Nanobody design against a Streptococcus DUF1934 domain-containing protein

The starting design is a 112-residue nanobody (VHH) modelled with its loops and part of its framework against a DUF1934 domain-containing protein from Streptococcus. All structures here, and all gains, losses and ties, are computed estimates rather than measurements.

Target sequence: MDIHLRNEIDLDGQIEVVDQQFQVEVKEKDGNLYLIYSNDEAEKVVIKCDEEELVMTRFSTPKSIMRFISGKEAIVTIPTPLGIQHFVTDTKRYQLNRSDQSVQLQYELKGLENQQLFASYDLEISWK

Starting nanobody: EVQLVESGGGLVQAGGSLRLSCVASGIRSGIKFAAWYRQPPGNERDWVATINRSSTYYADSVKGRFTVSRDNAKNTLYLQMNSLEPEDTATYYCWDLLLQIWGQGTLVTVSS

Structure prediction before any mutation:
């Protein structure tokens, strides 16, 4: 089974596309869907999601945690020590479709303190 | 299609210098928020330096010896490494935070 992650990224009006595919293990526990794969750096990635939120944990050192809460902001933990502004995901649209085995996610990455917009994202995740 | 490609690694004697390059291929927006990491043999990947637009930040172990910079016309991120020490031996990676992608790495070996 493969996971496909296609992210359309708006960087100051320029659209960039990051398109990745990996072999995935799919599990379900207590209403949460778990998508488990290894990325190109051989780091374990775990996506945990339900109808309201998605949490992507990259098991690097230190861990990277991307959290997306439907219609809300969430704090992003990306390892950039010293002089770090904390980042926030502002999730504009989130939809888990269990029958289609897909997630559609539209969000902005912003600075926590100053609300500076860094980029806008349209991420589609599918597994089959 | 979108890739980061590091180059400039090699063998250098202690006290020497190297300049690493990270070319953003297939990217028209430029490198805006990016970092250098390194992975010493048998160890975990460690943060080295970050550039956020014009602001730069460094790990204590490299501060004063390493300089991160970029050339937007060449779509390239640089790491100038001076006064190299054997403990700087590692595979060096660039990371673009906004695109959330890594480069493939370039090996730096510092011999005494």
């Amino acid at each position: 089974m493969d996971i496909h992650l296609r992210n359309e990224i708006d960087l100051d009006g320029q659209i960039e596309v990051v398109d990745q595919q990996f072999q995935v293990e799919v599990k379900e526990k207590d209403g949460n869907l778990y998508l488990i794969y290894s990325n190109d750096e051989a780091e374990k990635v775990v996506i945990k999601c339900d109808e309201e939120e998605l949490v992507m944990t990259r098991f690097s050192t230190p861990k990277s945690i991307m959290r997306f809460i439907s219609g809300k902001e969430a704090i992003v933990t990306i390892p950039t020590p010293l002089g770090i502004q904390h980042f926030v995901t502002d999730t504009k649209r989130y939809q888990l479709n269990r029958s289609d085995q897909s997630v559609q996610l539209q969000y902005e990455l912003k600075g926590l303190e100053n609300q500076q917009l860094f980029a806008s994202y349209d991420l589609e995740i599918s597994w089959k | 299609e979108v890739q980061l490609v590091e180059s400039g690694g090699g063998l250098v004697q202690a006290g020497g210098s190297l300049r690493l390059s990270c070319v953003a291929s297939g990217i028209r927006s430029g490198i805006k928020f990016a970092a250098w990491y390194r992975q010493p043999p048998g160890n975990e990947r460690d943060w080295v330096a970050t550039i956020n637009r014009s602001s730069t930040y460094y790990a204590d172990s490299v501060k004063g010896r390493f300089t991160v910079s970029r050339d937007n016309a060449k779509n390239t991120l640089y790491l100038q490494m001076n006064s190299l020490e054997p403990e700087d031996t590692a595979t060096y990676y660039c990371w673009d935070l906004l695109l959330q992608i890594w480069g493939q790495g370039t090996l730096v070996t510092v011999s005494s």

Numbering is sequential along each chain, with no antibody scheme. The binder's CDR1 lies along a target strand, where R28 and S29 hydrogen-bond to target E16, and binder K32 and R53 form salt bridges with target D12. Binder F33, L97, L98 and L99 cover a hydrophobic surface that includes target I9, L11, V18, F87 and F118, while framework W47 rests on target P81 and L82. Each candidate mutates the reference, the best design so far and initially the start, and is compared with it.

Candidate 1, I27L+F33W, is predicted to be beneficial. In CDR1, the larger indole of W33 keeps target F87 and F118 and also reaches I84 and Q85, plausibly burying more surface. L27 lies against target E16 as isoleucine did, while binder E1 gains target D19 and binder V2 forms a backbone hydrogen bond with target V17. Either mutation could be responsible, and both enter the reference.

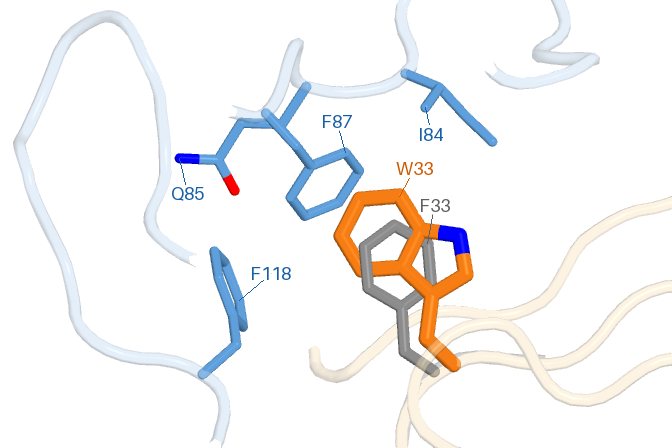
F33W with target I84, Q85, F87 and F118, showing the old side chain in gray, the new in orange and target residues in blue. Each close-up shows one of several predicted models, with close polar atoms joined by dashes; a bond that most other predictions lack is treated as absent in the text.

Candidate 2, K32L+R53K+Y57S, is inferior by the score. Leucine at CDR1 position 32 cannot keep the salt bridge to target D12, although K53 in CDR2 makes one instead. S57 gives up the tyrosine's contact with target I84 and only grazes P81 and L82. The relocated charge may not compensate for these losses.

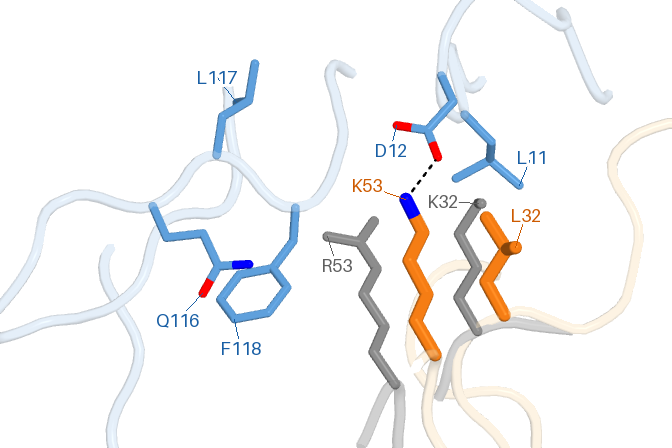
R53K and K32L with target L11, D12, Q116, L117 and F118.

Candidate 3 is the reversion L27I, and predicted affinity falls sharply. Both isomers touch target E16, but the backbone bond between binder V2 and target V17 disappears. In this background, leucine may help by positioning the nanobody's N-terminus against the target strand.

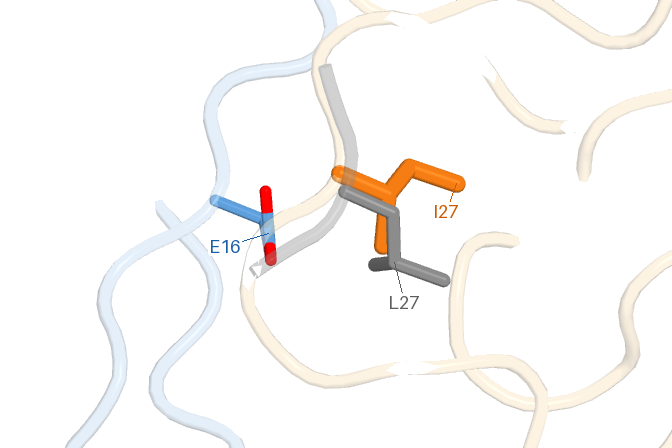
L27I beside target E16.

For candidate 4, I101Y in CDR3, the predicted effect is strongly negative. Tyrosine keeps target V18 and adds Q20, yet binder W33 loses target Q85 and F87, and binder L97 also loses F87. Accommodating it seems to cost packing elsewhere. The reference is unchanged.

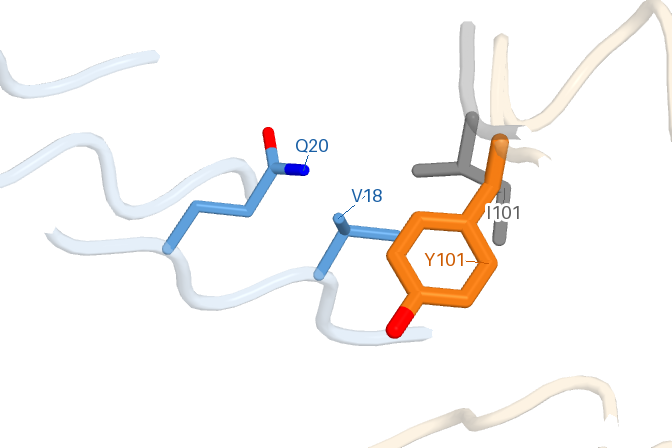
I101Y with target V18 and Q20.

Candidate 5, L27H+W33Y+L97I, is predicted to be neutral. H27 adds a hydrogen bond to target E16, Y33 keeps the tryptophan's partners except target I84, and I97 trades target I78 for T80 while holding F87. The N-terminal contacts vanish, but binder W95 gains a hydrogen bond to the backbone of target P79. Gains and losses appear to cancel, and nothing is carried forward.

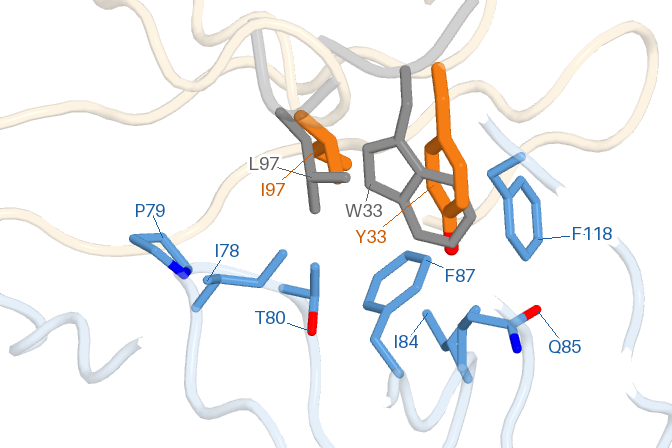
W33Y and L97I with target I78, T80, I84, Q85, F87 and F118.

Candidate 6, L98I+I101V, is less likely to bind, by the model. Both CDR3 positions keep their partners: target L11, F118 and Y121 for I98, and target V18 for V101. Binder W33, however, loses target Q85 and F118, suggesting that even conservative changes can disturb neighbouring packing.

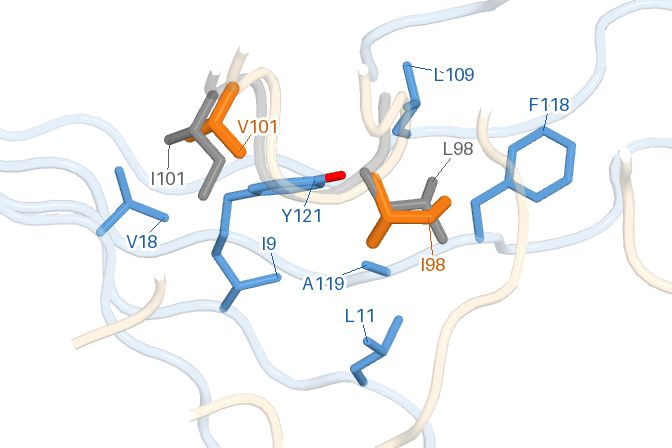
L98I and I101V with target L11, V18, F118 and Y121.

With candidate 7, S29A+L97K+L98V, predicted affinity falls steeply. The model finds no reliable pose, so only the old contacts offer clues. Alanine removes the hydroxyl beside target E16, lysine brings charge to a position that met target I78 and F87, and valine shortens the side chain facing target L11 and F118. Any of these could contribute.

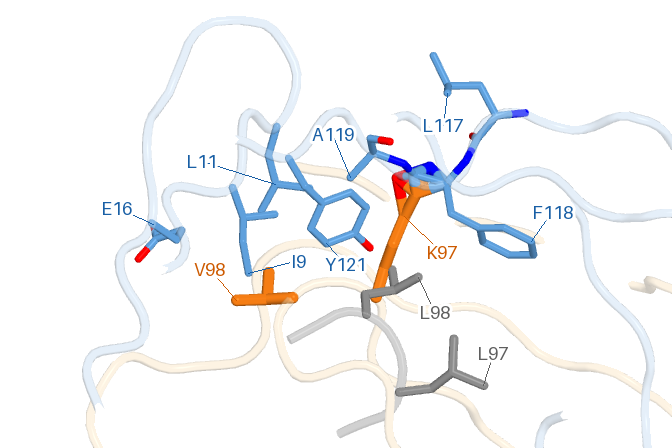
L98V and L97K with target I9, L11, E16, F118 and Y121.

Candidate 8, I101V alone, is predicted to be deleterious. Valine is one carbon smaller and still touches target V18, but binder W33 again loses target Q85. A looser fit at 101 is a plausible cause, and this mutation may account for candidate 6's result.

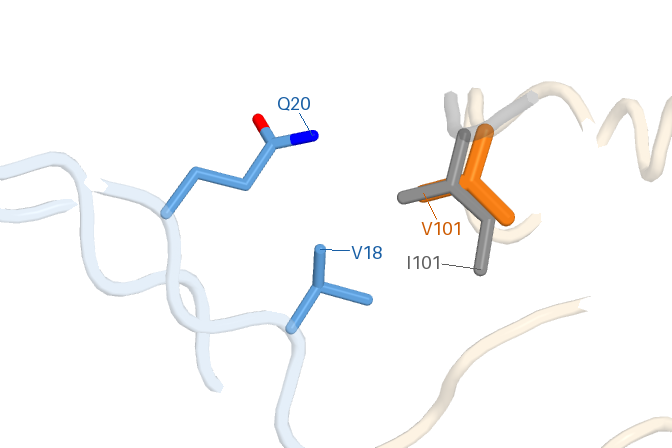
I101V with target V18 and Q20.

Candidate 9, L27F+Y57F+I101V, is inferior by the score. F27 hardly reaches target E16, the N-terminal contacts with target V17 and D19 are lost, and F57 moves from target I84 to L82. V101 keeps target V18 but is unfavorable by itself, so neither phenylalanine can be blamed with confidence.

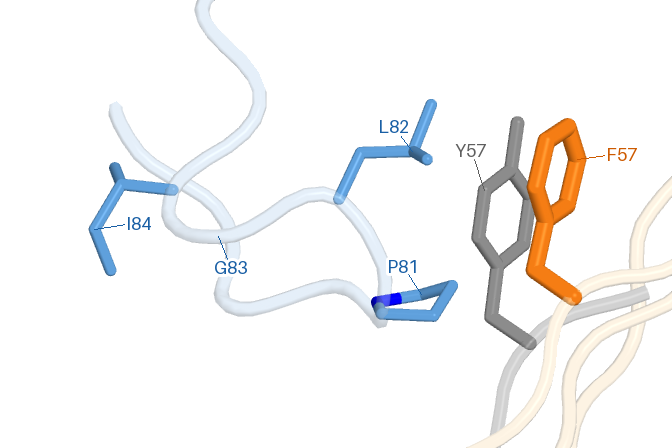
Y57F with target P81, L82, G83 and I84.

Candidate 10, W33Y+Y57V+I101S, is far less likely to bind, by the model. No dependable complex emerges. All three side chains shrink, and serine puts a small polar group where isoleucine met target V18. Since Y33 appears in the neutral candidate 5, the other mutations or the cumulative loss of hydrophobic surface are likelier causes.

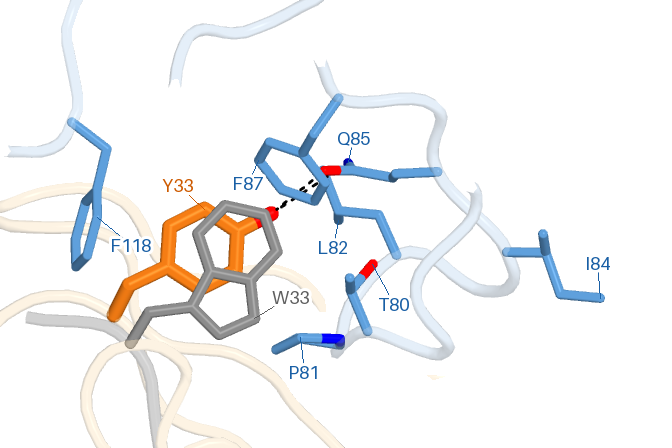
W33Y with target P81, I84, Q85, F87 and F118.

For candidate 11, S29T+L97R+L98M, the predicted effect is strongly negative, and the binder's placement is uncertain. Threonine adds a branch beside target E16, and methionine puts a more flexible chain at the position facing target L11. Like candidate 7, it places a positive charge at 97, which may suit the nonpolar target I78 and F87 poorly, but both candidates also alter 29 and 98.

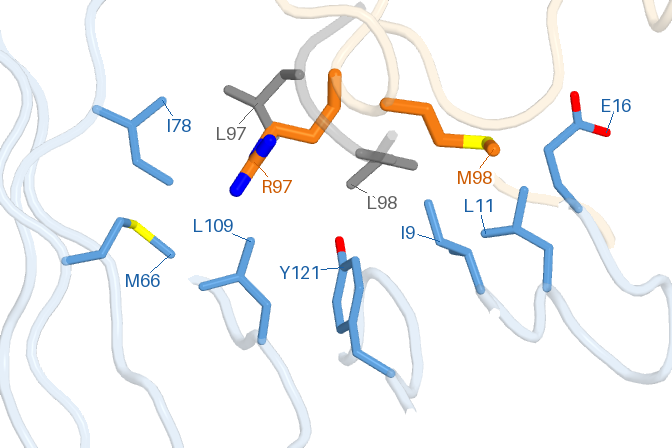
L98M and L97R with target L11, M66, I78, L109 and Y121.

Candidate 12 is Y57W+L98F, and predicted affinity falls. F98 keeps the leucine's contacts and adds target L109, while W57 shifts from target I84 to L82. Binder W33 leaves target Q85, F87 and F118 and touches P81 instead. The added bulk may displace it from its aromatic partners.

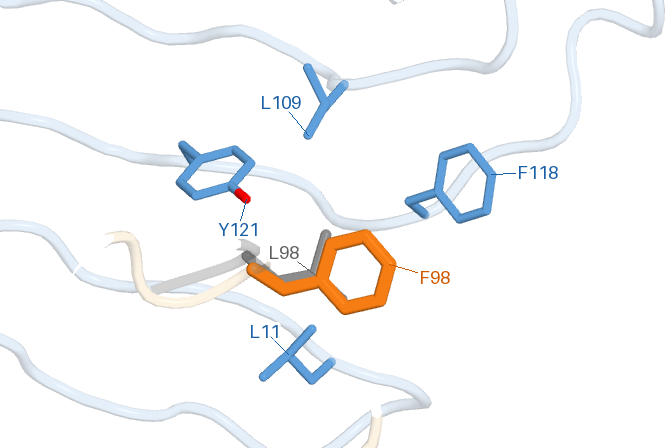
L98F with target L11, L109, F118 and Y121.

Candidate 13, Y57G+L97Q+I101F, is superior by the score. G57 gives up target I84, Q97 keeps target I78 but not F87, and F101 spans target V18 and Q20. Binder W33 gains target I78, and framework R45 and W47 form backbone hydrogen bonds with target T61, suggesting that the nanobody has settled differently. Tyrosine at 101 also reached Q20, so that contact alone does not explain the gain. All three mutations join the reference, with none individually credited.

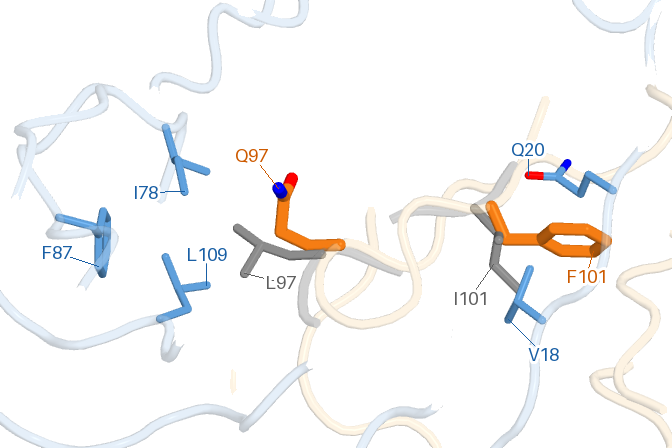
I101F and L97Q with target V18, Q20, I78, F87 and L109.

Candidate 14, L27Y+R28W+T50V, is predicted to be strongly deleterious. The model cannot place it with confidence. In the reference, R28 lies against target Q14 and hydrogen-bonds to I15 and E16, whereas T50 in CDR2 only brushes target P81. Two adjacent aromatics may crowd CDR1 where it follows the strand.

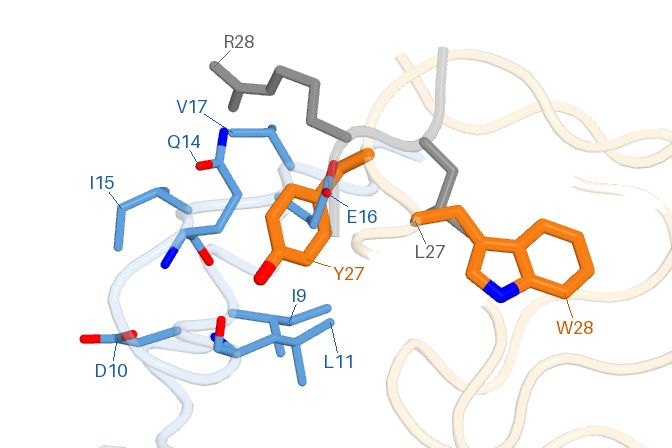
R28W and L27Y laid onto the earlier design's pose, with target L11, Q14, I15, E16 and V17.

Candidate 15, S29P, is far less likely to bind, by the model, and yields no trustworthy pose. Serine hydrogen-bonds to target E16 through both backbone and side chain. Proline has neither an amide hydrogen nor a hydroxyl, and it restricts the loop's shape. The alanine and threonine candidates also lose their poses, which fits a need for a small, unbranched, polar residue, though only proline is tested alone.

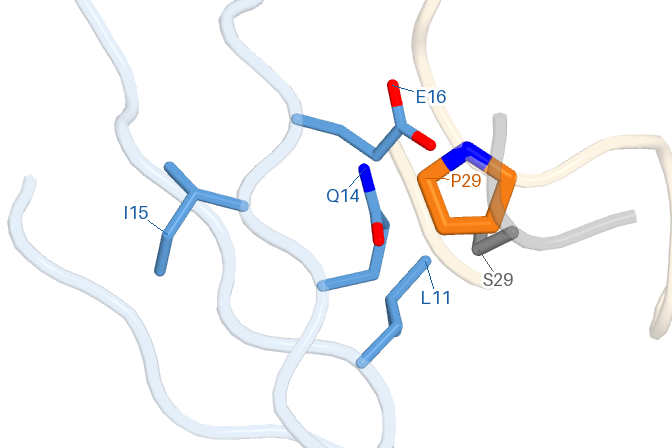
S29P laid onto the earlier design's pose, with target L11, Q14, I15 and E16.

With candidate 16, S55A+T56I+L98A, predicted affinity falls markedly. In CDR2, A55 gains target P81 and I56 still only skims it. A98 retains target L11 and the backbone bond to Y121, and even touches F118. The contacts do not explain the drop, although alanine would bury much less surface than leucine. The reference stays.

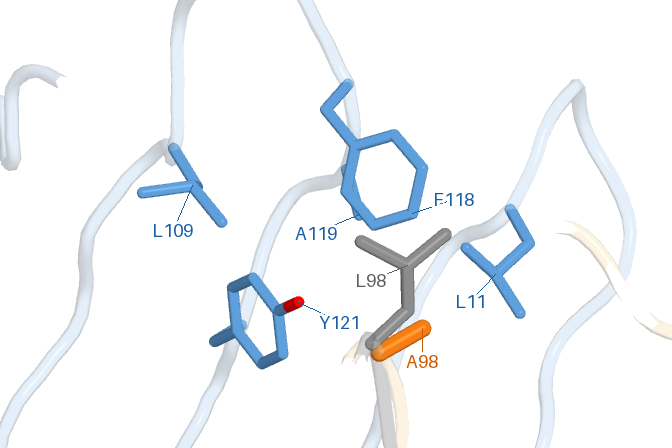
L98A with target L11, L109, F118 and Y121.

Candidate 17, N52V+S54G+Q97F, is far inferior by the score. F97 touches target I78 as glutamine did, and CDR2 positions 52 and 54 have no stable target contact before or after. Altered loop shape or crowding at 97 is possible, but the contacts reveal no cause.

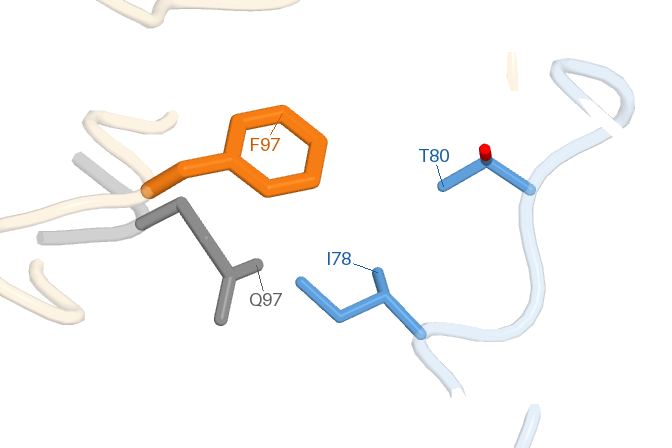
Q97F with target I78 and T80.

For candidate 18, L27I on the current reference, the predicted effect is positive. I27 has only marginal contact with target E16, framework E44 gains target F59, and binder L99 loses target V18. These shifts offer no clear explanation. The same mutation is strongly unfavorable in candidate 3, so its effect evidently depends on the surrounding design. I27 is carried forward.

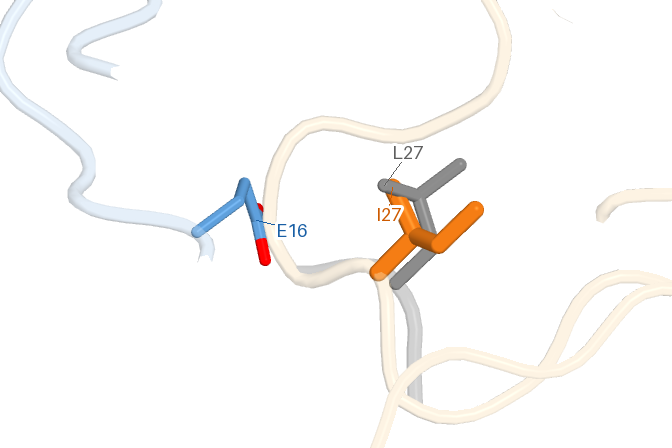
L27I next to target E16.

Candidate 19, L99I in CDR3, is predicted to be deleterious. Isoleucine keeps target I9 but trades E16 for V18. Binder R28 gains a salt bridge with target E16, while framework Q39 loses its hydrogen bond to the backbone of target A42. Branching nearer the backbone may shift the fit enough to outweigh the new charge pair.

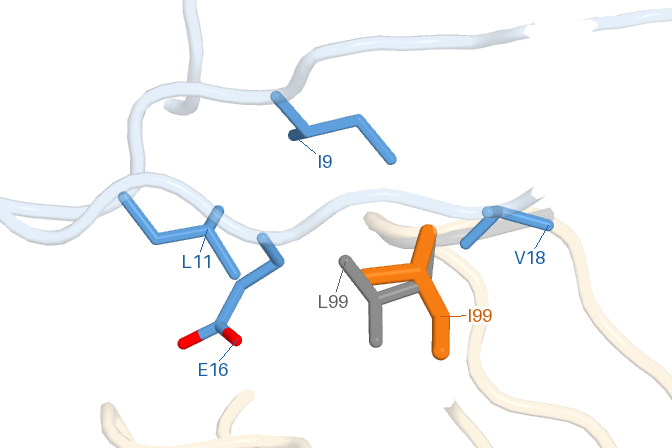
L99I with target I9, L11, E16 and V18.

The overall best is candidate 18, which differs from the start by F33W+Y57G+L97Q+I101F. It has a confidently modelled interface and is far more likely to bind, by the model.

Final nanobody: EVQLVESGGGLVQAGGSLRLSCVASGIRSGIKWAAWYRQPPGNERDWVATINRSSTGYADSVKGRFTVSRDNAKNTLYLQMNSLEPEDTATYYCWDQLLQFWGQGTLVTVSS

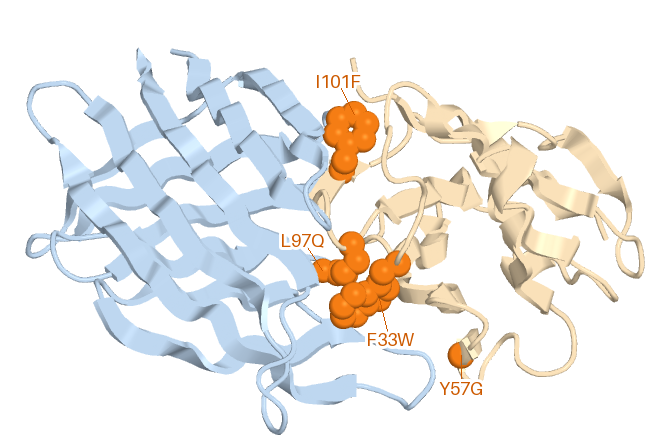
The final complex, with the target in pale blue, the binder in pale orange and side chains that differ from the start as orange spheres.

The predictions favor a binder that follows the target's I15 and E16 strand with hydrogen bonds from R28 and S29, and offers a positive charge, here K32, to target D12. On the hydrophobic surface, they favor a large aromatic at binder 33 against target I78, F87 and F118, leucine at 98 against target L11 with its backbone bonded to Y121, and leucine at 99 against target I9. Binder F101 over target V18 and Q20 is favored in combination with Q97 and G57. The framework contributes too, with R45 and W47 bonding to the backbone of target T61, and Q39 and W102 to target A42 and E43.

The predictions disfavor proline at binder 29, isoleucine at 99, and valine or tyrosine at 101 in the background tested. Evidence from combined mutations also argues, less firmly, against positive charge at 97, paired aromatics at 27 and 28, and replacing L98. Position 27 needs rechecking whenever the rest of the design changes, and an added contact is worth little if it costs the packing around W33.